# A nanobody against a CMP/dCMP-type deaminase domain protein

The starting design was a 122-residue nanobody with no settled place on its target, a CMP/dCMP-type deaminase domain-containing protein from Oceanobacillus zhaokaii. Nothing was tested in the laboratory: all structures and binding effects are model predictions.

Target sequence: MYTNAIRHTQEQLQTDDLSGYIMYASGEPCPMCLTAMYFAGIEKVYYCASVDAAAEVGLGEPKMIYEDLQITKAERSLSMVQMPLNEGQENPMKLWKERS

Starting design: QVQLVETGGGLVQAGGSLRLSCAASGNISSLSIMGWYRQAPGKQRELVAAINSNGTLLYADSVQGRFTISRDNAKNAVYLQMNSLTPEDTAVYFCNAKDIDYEDLELLADYWGQGTQVTVSS

Predicted structure:
Amino acid sequence: MYTNAIRHTQEQLQTDDLSGYIMYASGEPCPMCLTAMYFAGIEKVYYCASVDAAAEVGLGEPKMIYEDLQITKAERSLSMVQMPLNEGQENPMKLWKERS
Amino acid sequence: QVQLVETGGGLVQAGGSLRLSCAASGNISSLSIMGWYRQAPGKQRELVAAINSNGTLLYADSVQGRFTISRDNAKNAVYLQMNSLTPEDTAVYFCNAKDIDYEDLELLADYWGQGTQVTVSS
């Protein structure tokens, strides 16, 4: 079980908007934490230990994911296959837009 | 139950410094994040700084570089060192501590101190 205290901090401050706040972390945010920072509106984070340093002590998944995000989708270790709609099928993005 | 007691507020001239302290008592092994909020007259309470148990920090832009939050886990205390104070920092400062379930991220408890007045004269 792995717990990310940065994610806990972001979720429990009881606001969706953290624009105007600066984060200081001991380590480079993992991709999941980085995503949470983007959604919260954080534009600046300072960190000490990089994902390279974490990988040297056996915590390599964040580094691998960051590298994976920089290559084409077809070459990533997570296979993502688009299955386009057949003619006549409802478009879920159109339905979502109509509900907004 | 957790009780939070603030100390260190007071009157200080602009450019001066104050150090706020907050000690938690009671069942304190579950506190995940501690921080300081402030409320000036006629304004809403705002987060000034927060620190989680692993040392991750969050600061408001307006205090970055001037204020430093720190935590002593052995004493279950949180501190706010406030330097280069200006009259805009005048407010009641509140200590806050949250108990968060690490596994499902659910807020279990939200504790607040009574507040301590900080007044910065020009």

Residues are numbered sequentially along each chain, not by an antibody scheme. Every substitution was made in the nanobody, and each candidate was built from and compared with the reference, the best design up to that point.

## The CDR2 and CDR3 loops

The first candidate combined L57I/Y59W in CDR2 with I100F/L105F in CDR3, none of whose original residues had assignable contacts. It ranked worse than the starting design. Its placement remained uncertain, so the added aromatic bulk could not be related to any patch of the target.

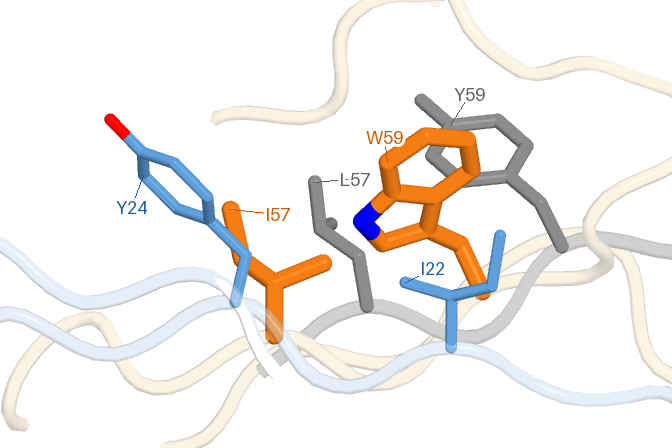
Y59W and L57I with target I22 and Y24, showing old side chains in gray, new ones in orange and target residues in blue. Only one of the repeated predictions is pictured each time, with dashes for its possible hydrogen bonds; the text counts only contacts that most of the models share.

A50V/L57F/I100V/Y102F altered the same loops, again at residues with no known partners. Computed binding went down. This mostly more hydrophobic set also had no reliable position on the target, leaving no contacts to explain the decline.

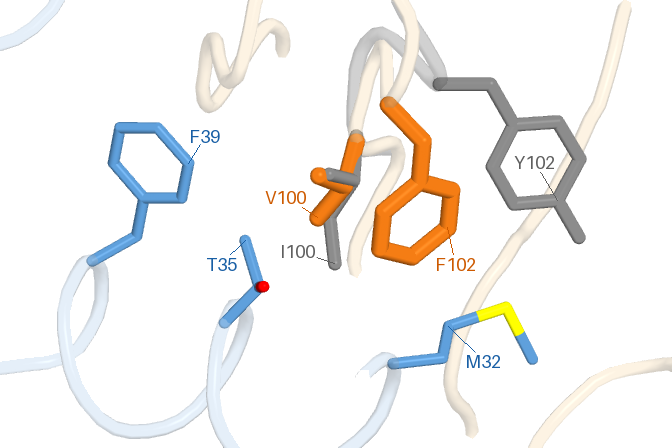
Y102F and I100V with target M32, T35 and F39, the old binder laid onto the new pose.

D110G removed an acidic CDR3 side chain whose contacts were likewise unknown. The result was a poorer predicted binder, still without a defined pose. Glycine may have loosened the loop, though no contact evidence supported this.

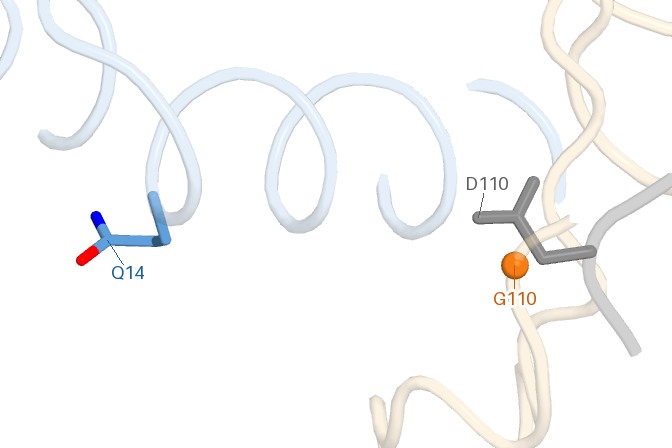
D110G shown with target Q14.

## CDR2 and the target's strand

Y59A cut a large CDR2 side chain, with no established partner, back to a methyl group. The candidate ranked better and became the reference. The nanobody now had a defined pose, in which the backbone of A59 hydrogen-bonded to that of target I22, and the backbone of L57 to that of target Y24. CDR2 thus lay along a target strand much as neighboring strands do in a sheet. The tyrosine had probably obstructed this close approach.

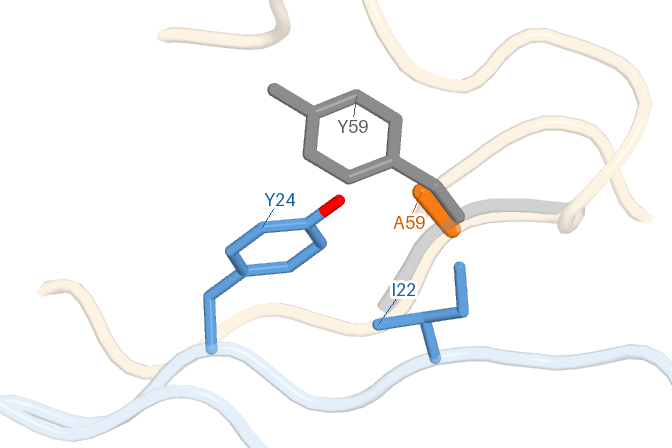
Y59A shown with target I22 and Y24.

L57T replaced a leucine that, besides making its backbone hydrogen bond, rested against target Y24. Predicted binding was sharply reduced, and the pose became uncertain. Threonine offers the same backbone groups, so the likely cause was its smaller, more polar side chain, a weaker partner for an aromatic ring.

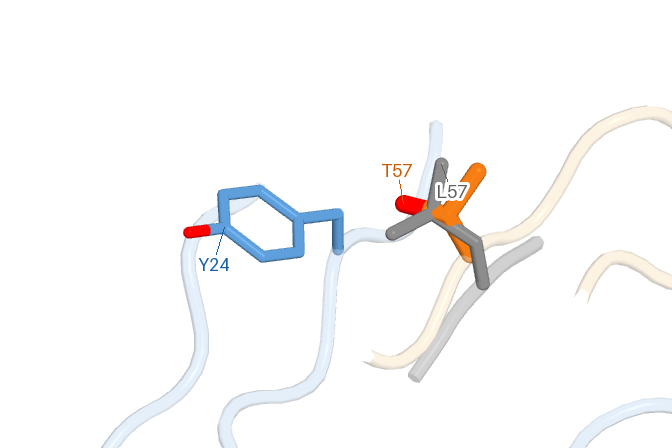
L57T with target Y24, the variant laid onto the earlier design's pose.

In G55L/A59V/K98R/L105F, the outgoing G55 had grazed target Y24 and A59 had paired with target I22, while K98 lay against target Q12 and L13, and L105 against target H8. The set was predicted to diminish binding. No dependable pose remained. Extra bulk at 55 or 59 may have crowded the strand pairing, but the four effects could not be separated.

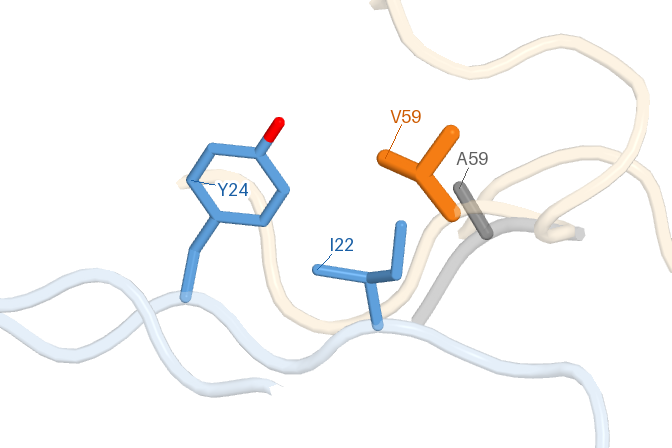
A59V shown with target I22 and Y24.

Next came T56V/L57I/L58I/K98R. T56 had touched target M23 and A25, L57 had paired with target Y24, L58 had sat among target T9, L18, Y21 and M23, and K98 had met target Q12 and L13. Computed binding went up by a wide margin, and all four substitutions were carried forward with Y59A.

V56 now contacted target M1, Y2, A5 and A25. I57 kept both interactions with target Y24, and I58 retained target T9, Y21 and M23. R98 formed a salt bridge with target E11, and the unchanged N52 gained a hydrogen bond to the backbone of target M1. Valine and isoleucine favor strand conformations and suit a nonpolar surface, which may have firmed up CDR2 while arginine engaged the helix. No one substitution could be credited.

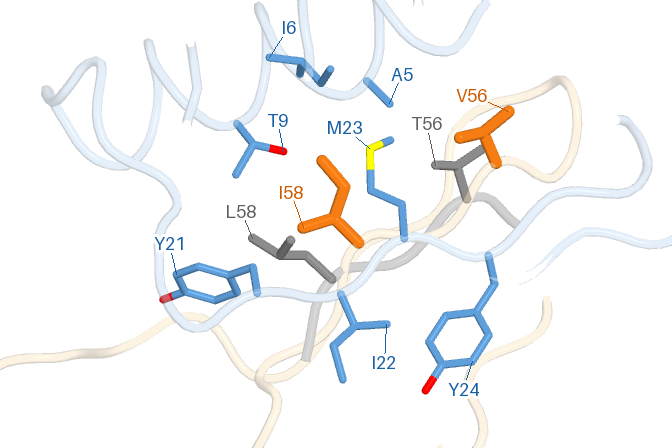
L58I and T56V with target A5, I6, T9, Y21, I22, M23 and Y24.

## CDR3, CDR1 and the target's helix

N96K/R98F/L105V/D110N reworked CDR3, where N96 and D110 had hydrogen-bonded to target Q12, R98 had paired with target E11, and L105 no longer had a consistent partner. The candidate ranked far worse and could not be placed reliably. Phenylalanine cannot form a salt bridge, and both partners of target Q12 had changed too, so disruption of this polar network was a plausible cause.

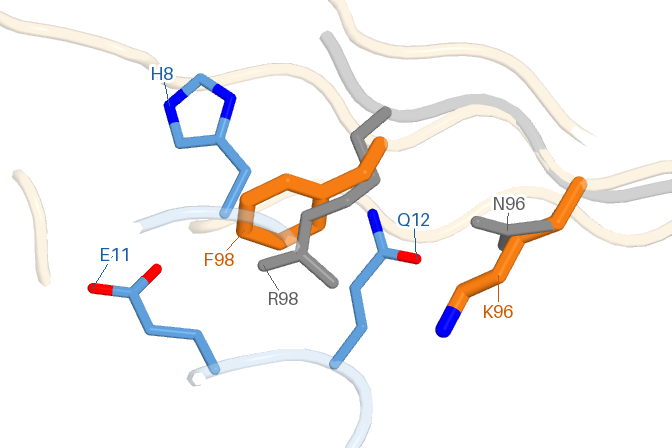
R98F and N96K with target H8, E11 and Q12.

In CDR1, S32K put a long cationic side chain in place of a serine that just brushed target H8. Predicted binding was greatly reduced. K32 made no lasting contact with the target. The loss of so light a touch hardly explained the drop, but a charge may have been unwelcome near the histidine and the binder's own R98.

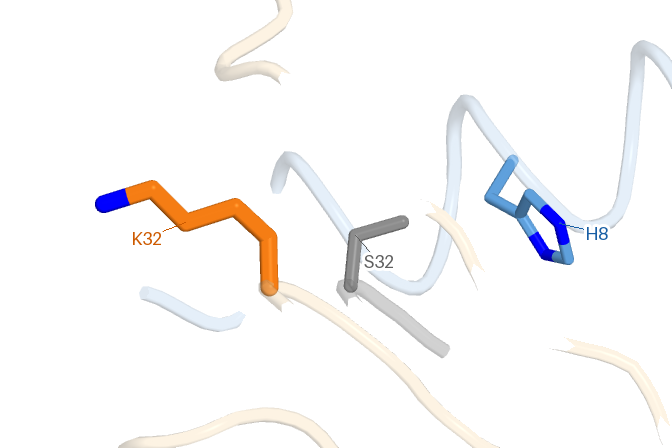
S32K shown with target H8.

D110N, on its own, turned the carboxylate that hydrogen-bonded to target Q12 into an amide of similar size. This was a much poorer predicted binder, with no clear pose. Because asparagine can still form hydrogen bonds, the negative charge seemed important, perhaps for organizing CDR3 as well as for meeting the target.

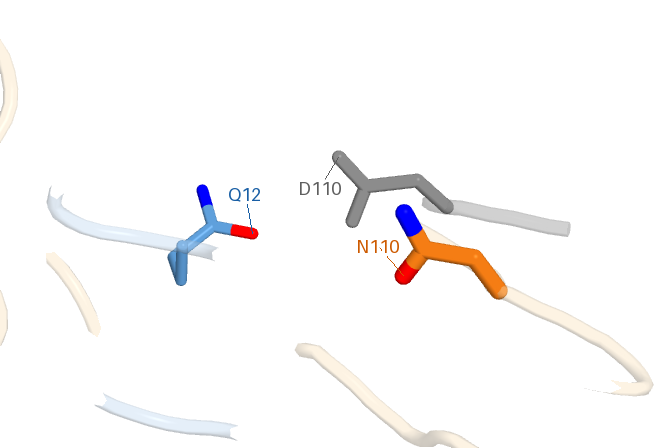
D110N shown with target Q12.

D110E kept the charge of that same partner of target Q12 but added a methylene group. Computed binding went down, though less steeply than with asparagine. E110 had no persistent target contact. Together with the earlier glycine result, this suggested that both the charge and the short reach of aspartate suited the position.

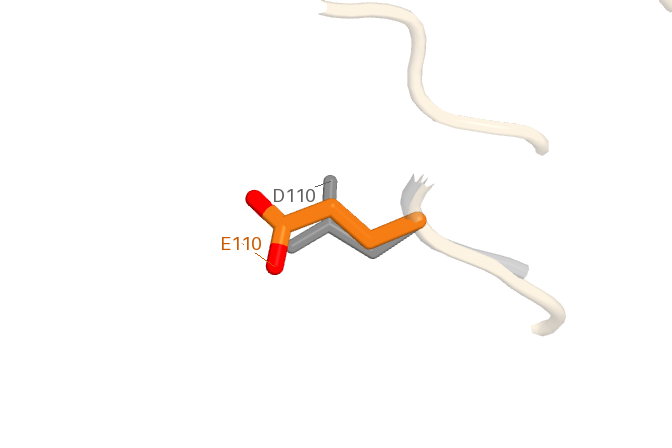
D110E, with the old binder laid onto the new pose and no target residue close enough to draw.

## The surface between helix and strand

I58Q introduced an amide where isoleucine had nestled among target T9, Y21 and M23. It was predicted to diminish binding severely, and the model no longer settled on a pose. Burying glutamine in this largely nonpolar site would probably strip it of water without supplying enough hydrogen bonds in return.

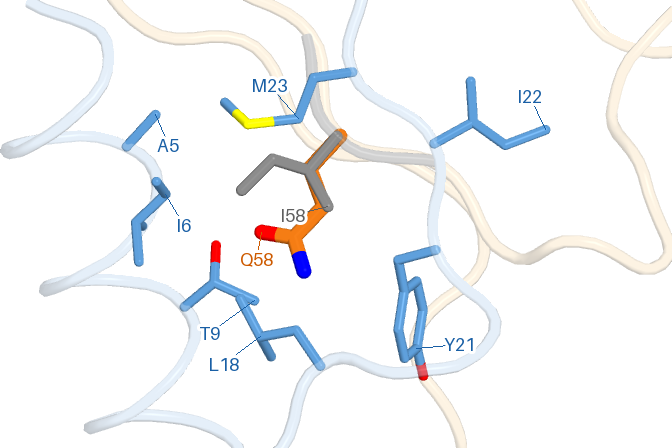
I58Q with target A5, I6, T9, L18, Y21, I22 and M23, the variant laid onto the earlier design's pose.

S32R/I57T/R98M/I100L spanned all three loops. S32 had skimmed target H8 and I100 had leaned on it, I57 had paired with target Y24, and R98 had bridged to target E11. The candidate ranked much worse and lacked a reliable pose. Threonine at 57 and a positive charge at 32 had each been costly before, and methionine could not keep the salt bridge, so several causes were possible.

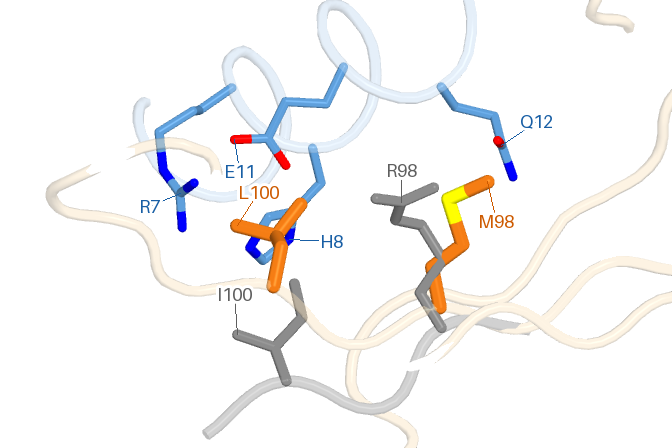
R98M and I100L with target R7, H8, E11 and Q12, the variant laid onto the earlier design's pose.

I58D exchanged the isoleucine lying against target T9, Y21 and M23 for a short acid. Computed binding fell a long way, and the placement became doubtful. A carboxylate is even harder to bury than an amide, and the two results together pointed to a need for a hydrophobic side chain here.

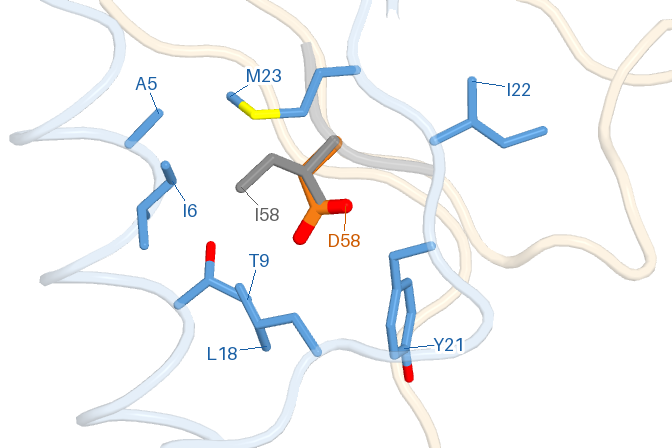
I58D with target A5, I6, T9, L18, Y21, I22 and M23, the variant laid onto the earlier design's pose.

Before N52Q/V56Y/R98Q/L105V, N52 had bonded to the backbone of target M1, V56 had touched target M1, Y2, A5 and A25, R98 had held target E11, and L105 had no regular contact. The combination was a far poorer predicted binder.

Q52 hydrogen-bonded to the backbones of target M1 and A5 and also rested against A5. Y56 kept target M1, Y2 and A25 but lost A5. Q98 lay against target H8 without a salt bridge, and V105 found no partner. The missing charge pair or the bulk at 56 may have outweighed the new contacts at 52.

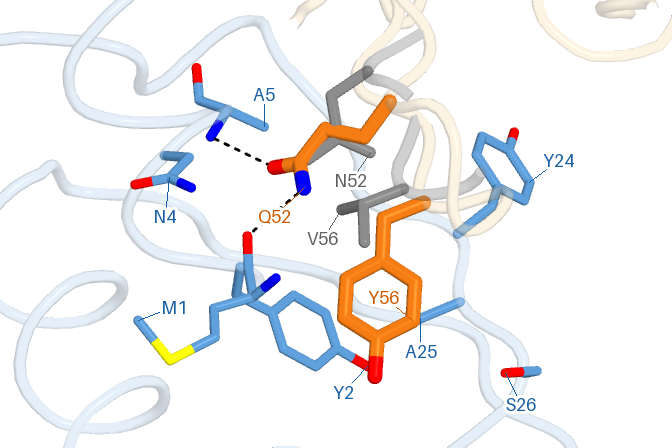
V56Y and N52Q with target M1, Y2, N4, A5, Y24, A25 and S26.

## Contacts across the three loops

S32I gave a branched hydrocarbon side chain to the CDR1 position where serine had only grazed target H8. Predicted binding was improved, and this candidate became the reference. I32 rested against the histidine, while R98 gained a hydrogen bond to target H8 and N52 a contact with target A5. Unlike lysine, isoleucine could cover the ring without bringing a charge, which may have seated the helix more snugly.

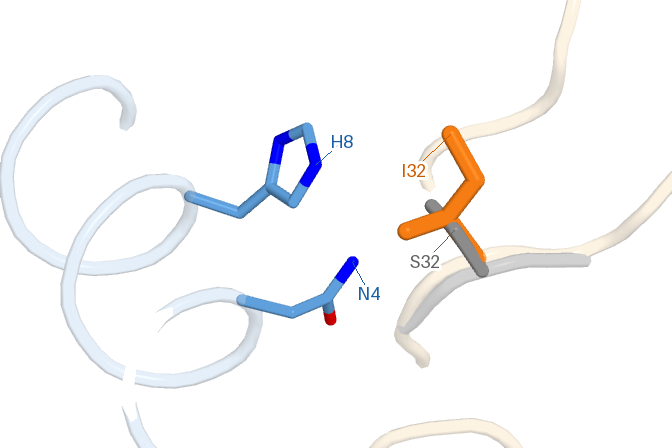
S32I shown with target N4 and H8.

I33K/N52L/I57F/R98T replaced four interface residues. I33 had touched target H8, N52 had engaged target M1, N4 and A5, I57 had paired with target Y24, and R98 had held target H8 and E11. The candidate ranked far worse, with no trustworthy pose. It put a charge beside the histidine and removed polar groups on which the helix contacts probably depended, though the individual costs were unknown.

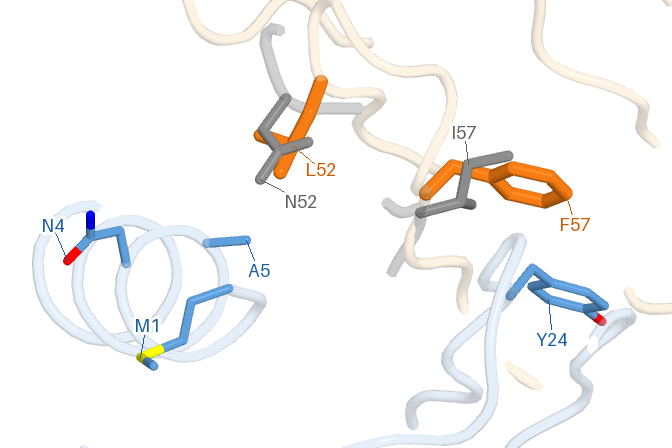
I57F and N52L with target M1, N4, A5 and Y24.

E106R reversed the charge of a CDR3 residue that had no stable contact with the target. Predicted binding was essentially unchanged, and the reference kept its glutamate. R106 found no partner either, consistent with a solvent-exposed position.

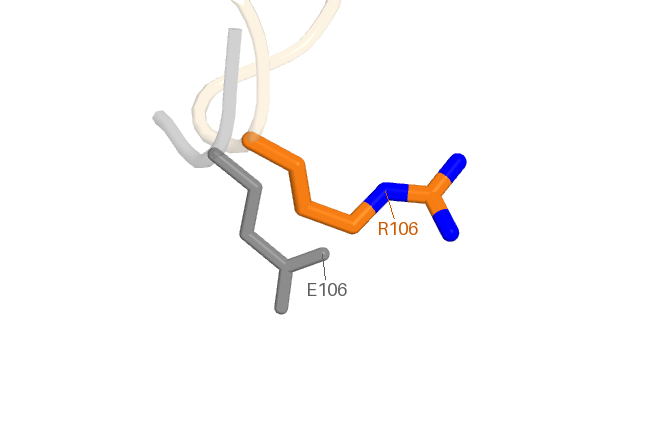
E106R, with no target residue close enough to draw.

I57T changed the isoleucine that lay against target Y24 and shared a backbone hydrogen bond with it. Computed binding went down steeply, and the pose was no longer well defined. Threonine shares isoleucine's beta-branching, so strand preference alone was evidently not enough. As with L57T, the likely loss was nonpolar surface against the tyrosine.

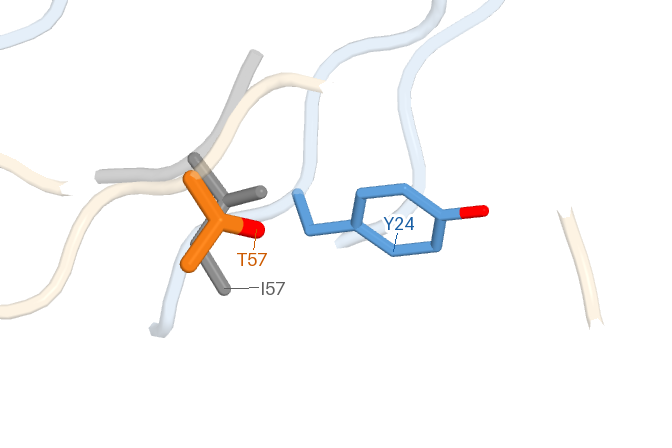
I57T with target Y24, the variant laid onto the earlier design's pose.

## The complete interface

The best design overall carried S32I/T56V/L57I/L58I/Y59A/K98R. It ranked far better than the start, and its interface was predicted with confidence.

Final design: QVQLVETGGGLVQAGGSLRLSCAASGNISSLIIMGWYRQAPGKQRELVAAINSNGVIIAADSVQGRFTISRDNAKNAVYLQMNSLTPEDTAVYFCNARDIDYEDLELLADYWGQGTQVTVSS

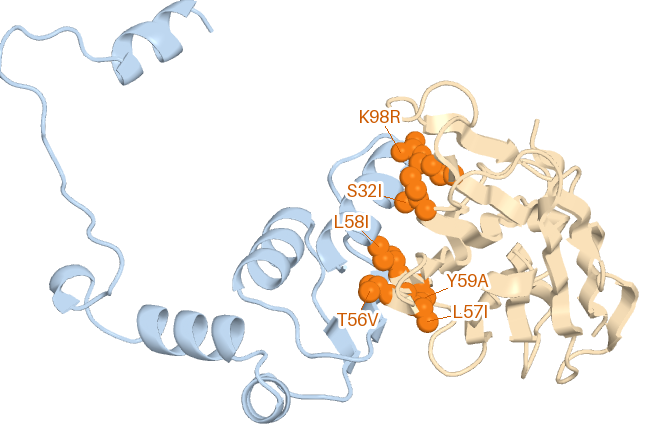
The whole final complex, with the target in pale blue, the binder in pale orange and side chains that differ from the start as orange spheres.

The predictions favored a binder that paired with the target's strand while covering its N-terminal helix. Binder I57, A59 and D61 made backbone hydrogen bonds with target Y24, I22 and G20, respectively. The side chains that suited this stretch were a small one at 59, leucine or isoleucine at 57, and a hydrophobic one at 58, where isoleucine met target A5, I6, T9, Y21 and M23. V56 fitted the start of the helix, although it was never tested alone.

Along the helix, the predictions favored nonpolar cover for target H8 from binder I32 and I33, with polar partners nearby: N52 for target M1 and N4, R98 for target H8 and E11, and N96 for target Q12. Aspartate was preferred at 110 even though it was not among the final contacts, which hinted at a role in shaping the loop. The framework also took part, with Y37 and W112 against target Q12, L47 against target L13 and Y21, A60 against target Y21, and Q64 meeting target I22 and Y46.

The clearest things to avoid were threonine at 57, polar or charged residues at 58, lysine at 32 and replacement of D110. Bulk at 59 also appeared unfavorable. Every candidate that gave up R98 ranked far worse, though always alongside other substitutions. Position 106, by contrast, accepted either charge with little predicted effect.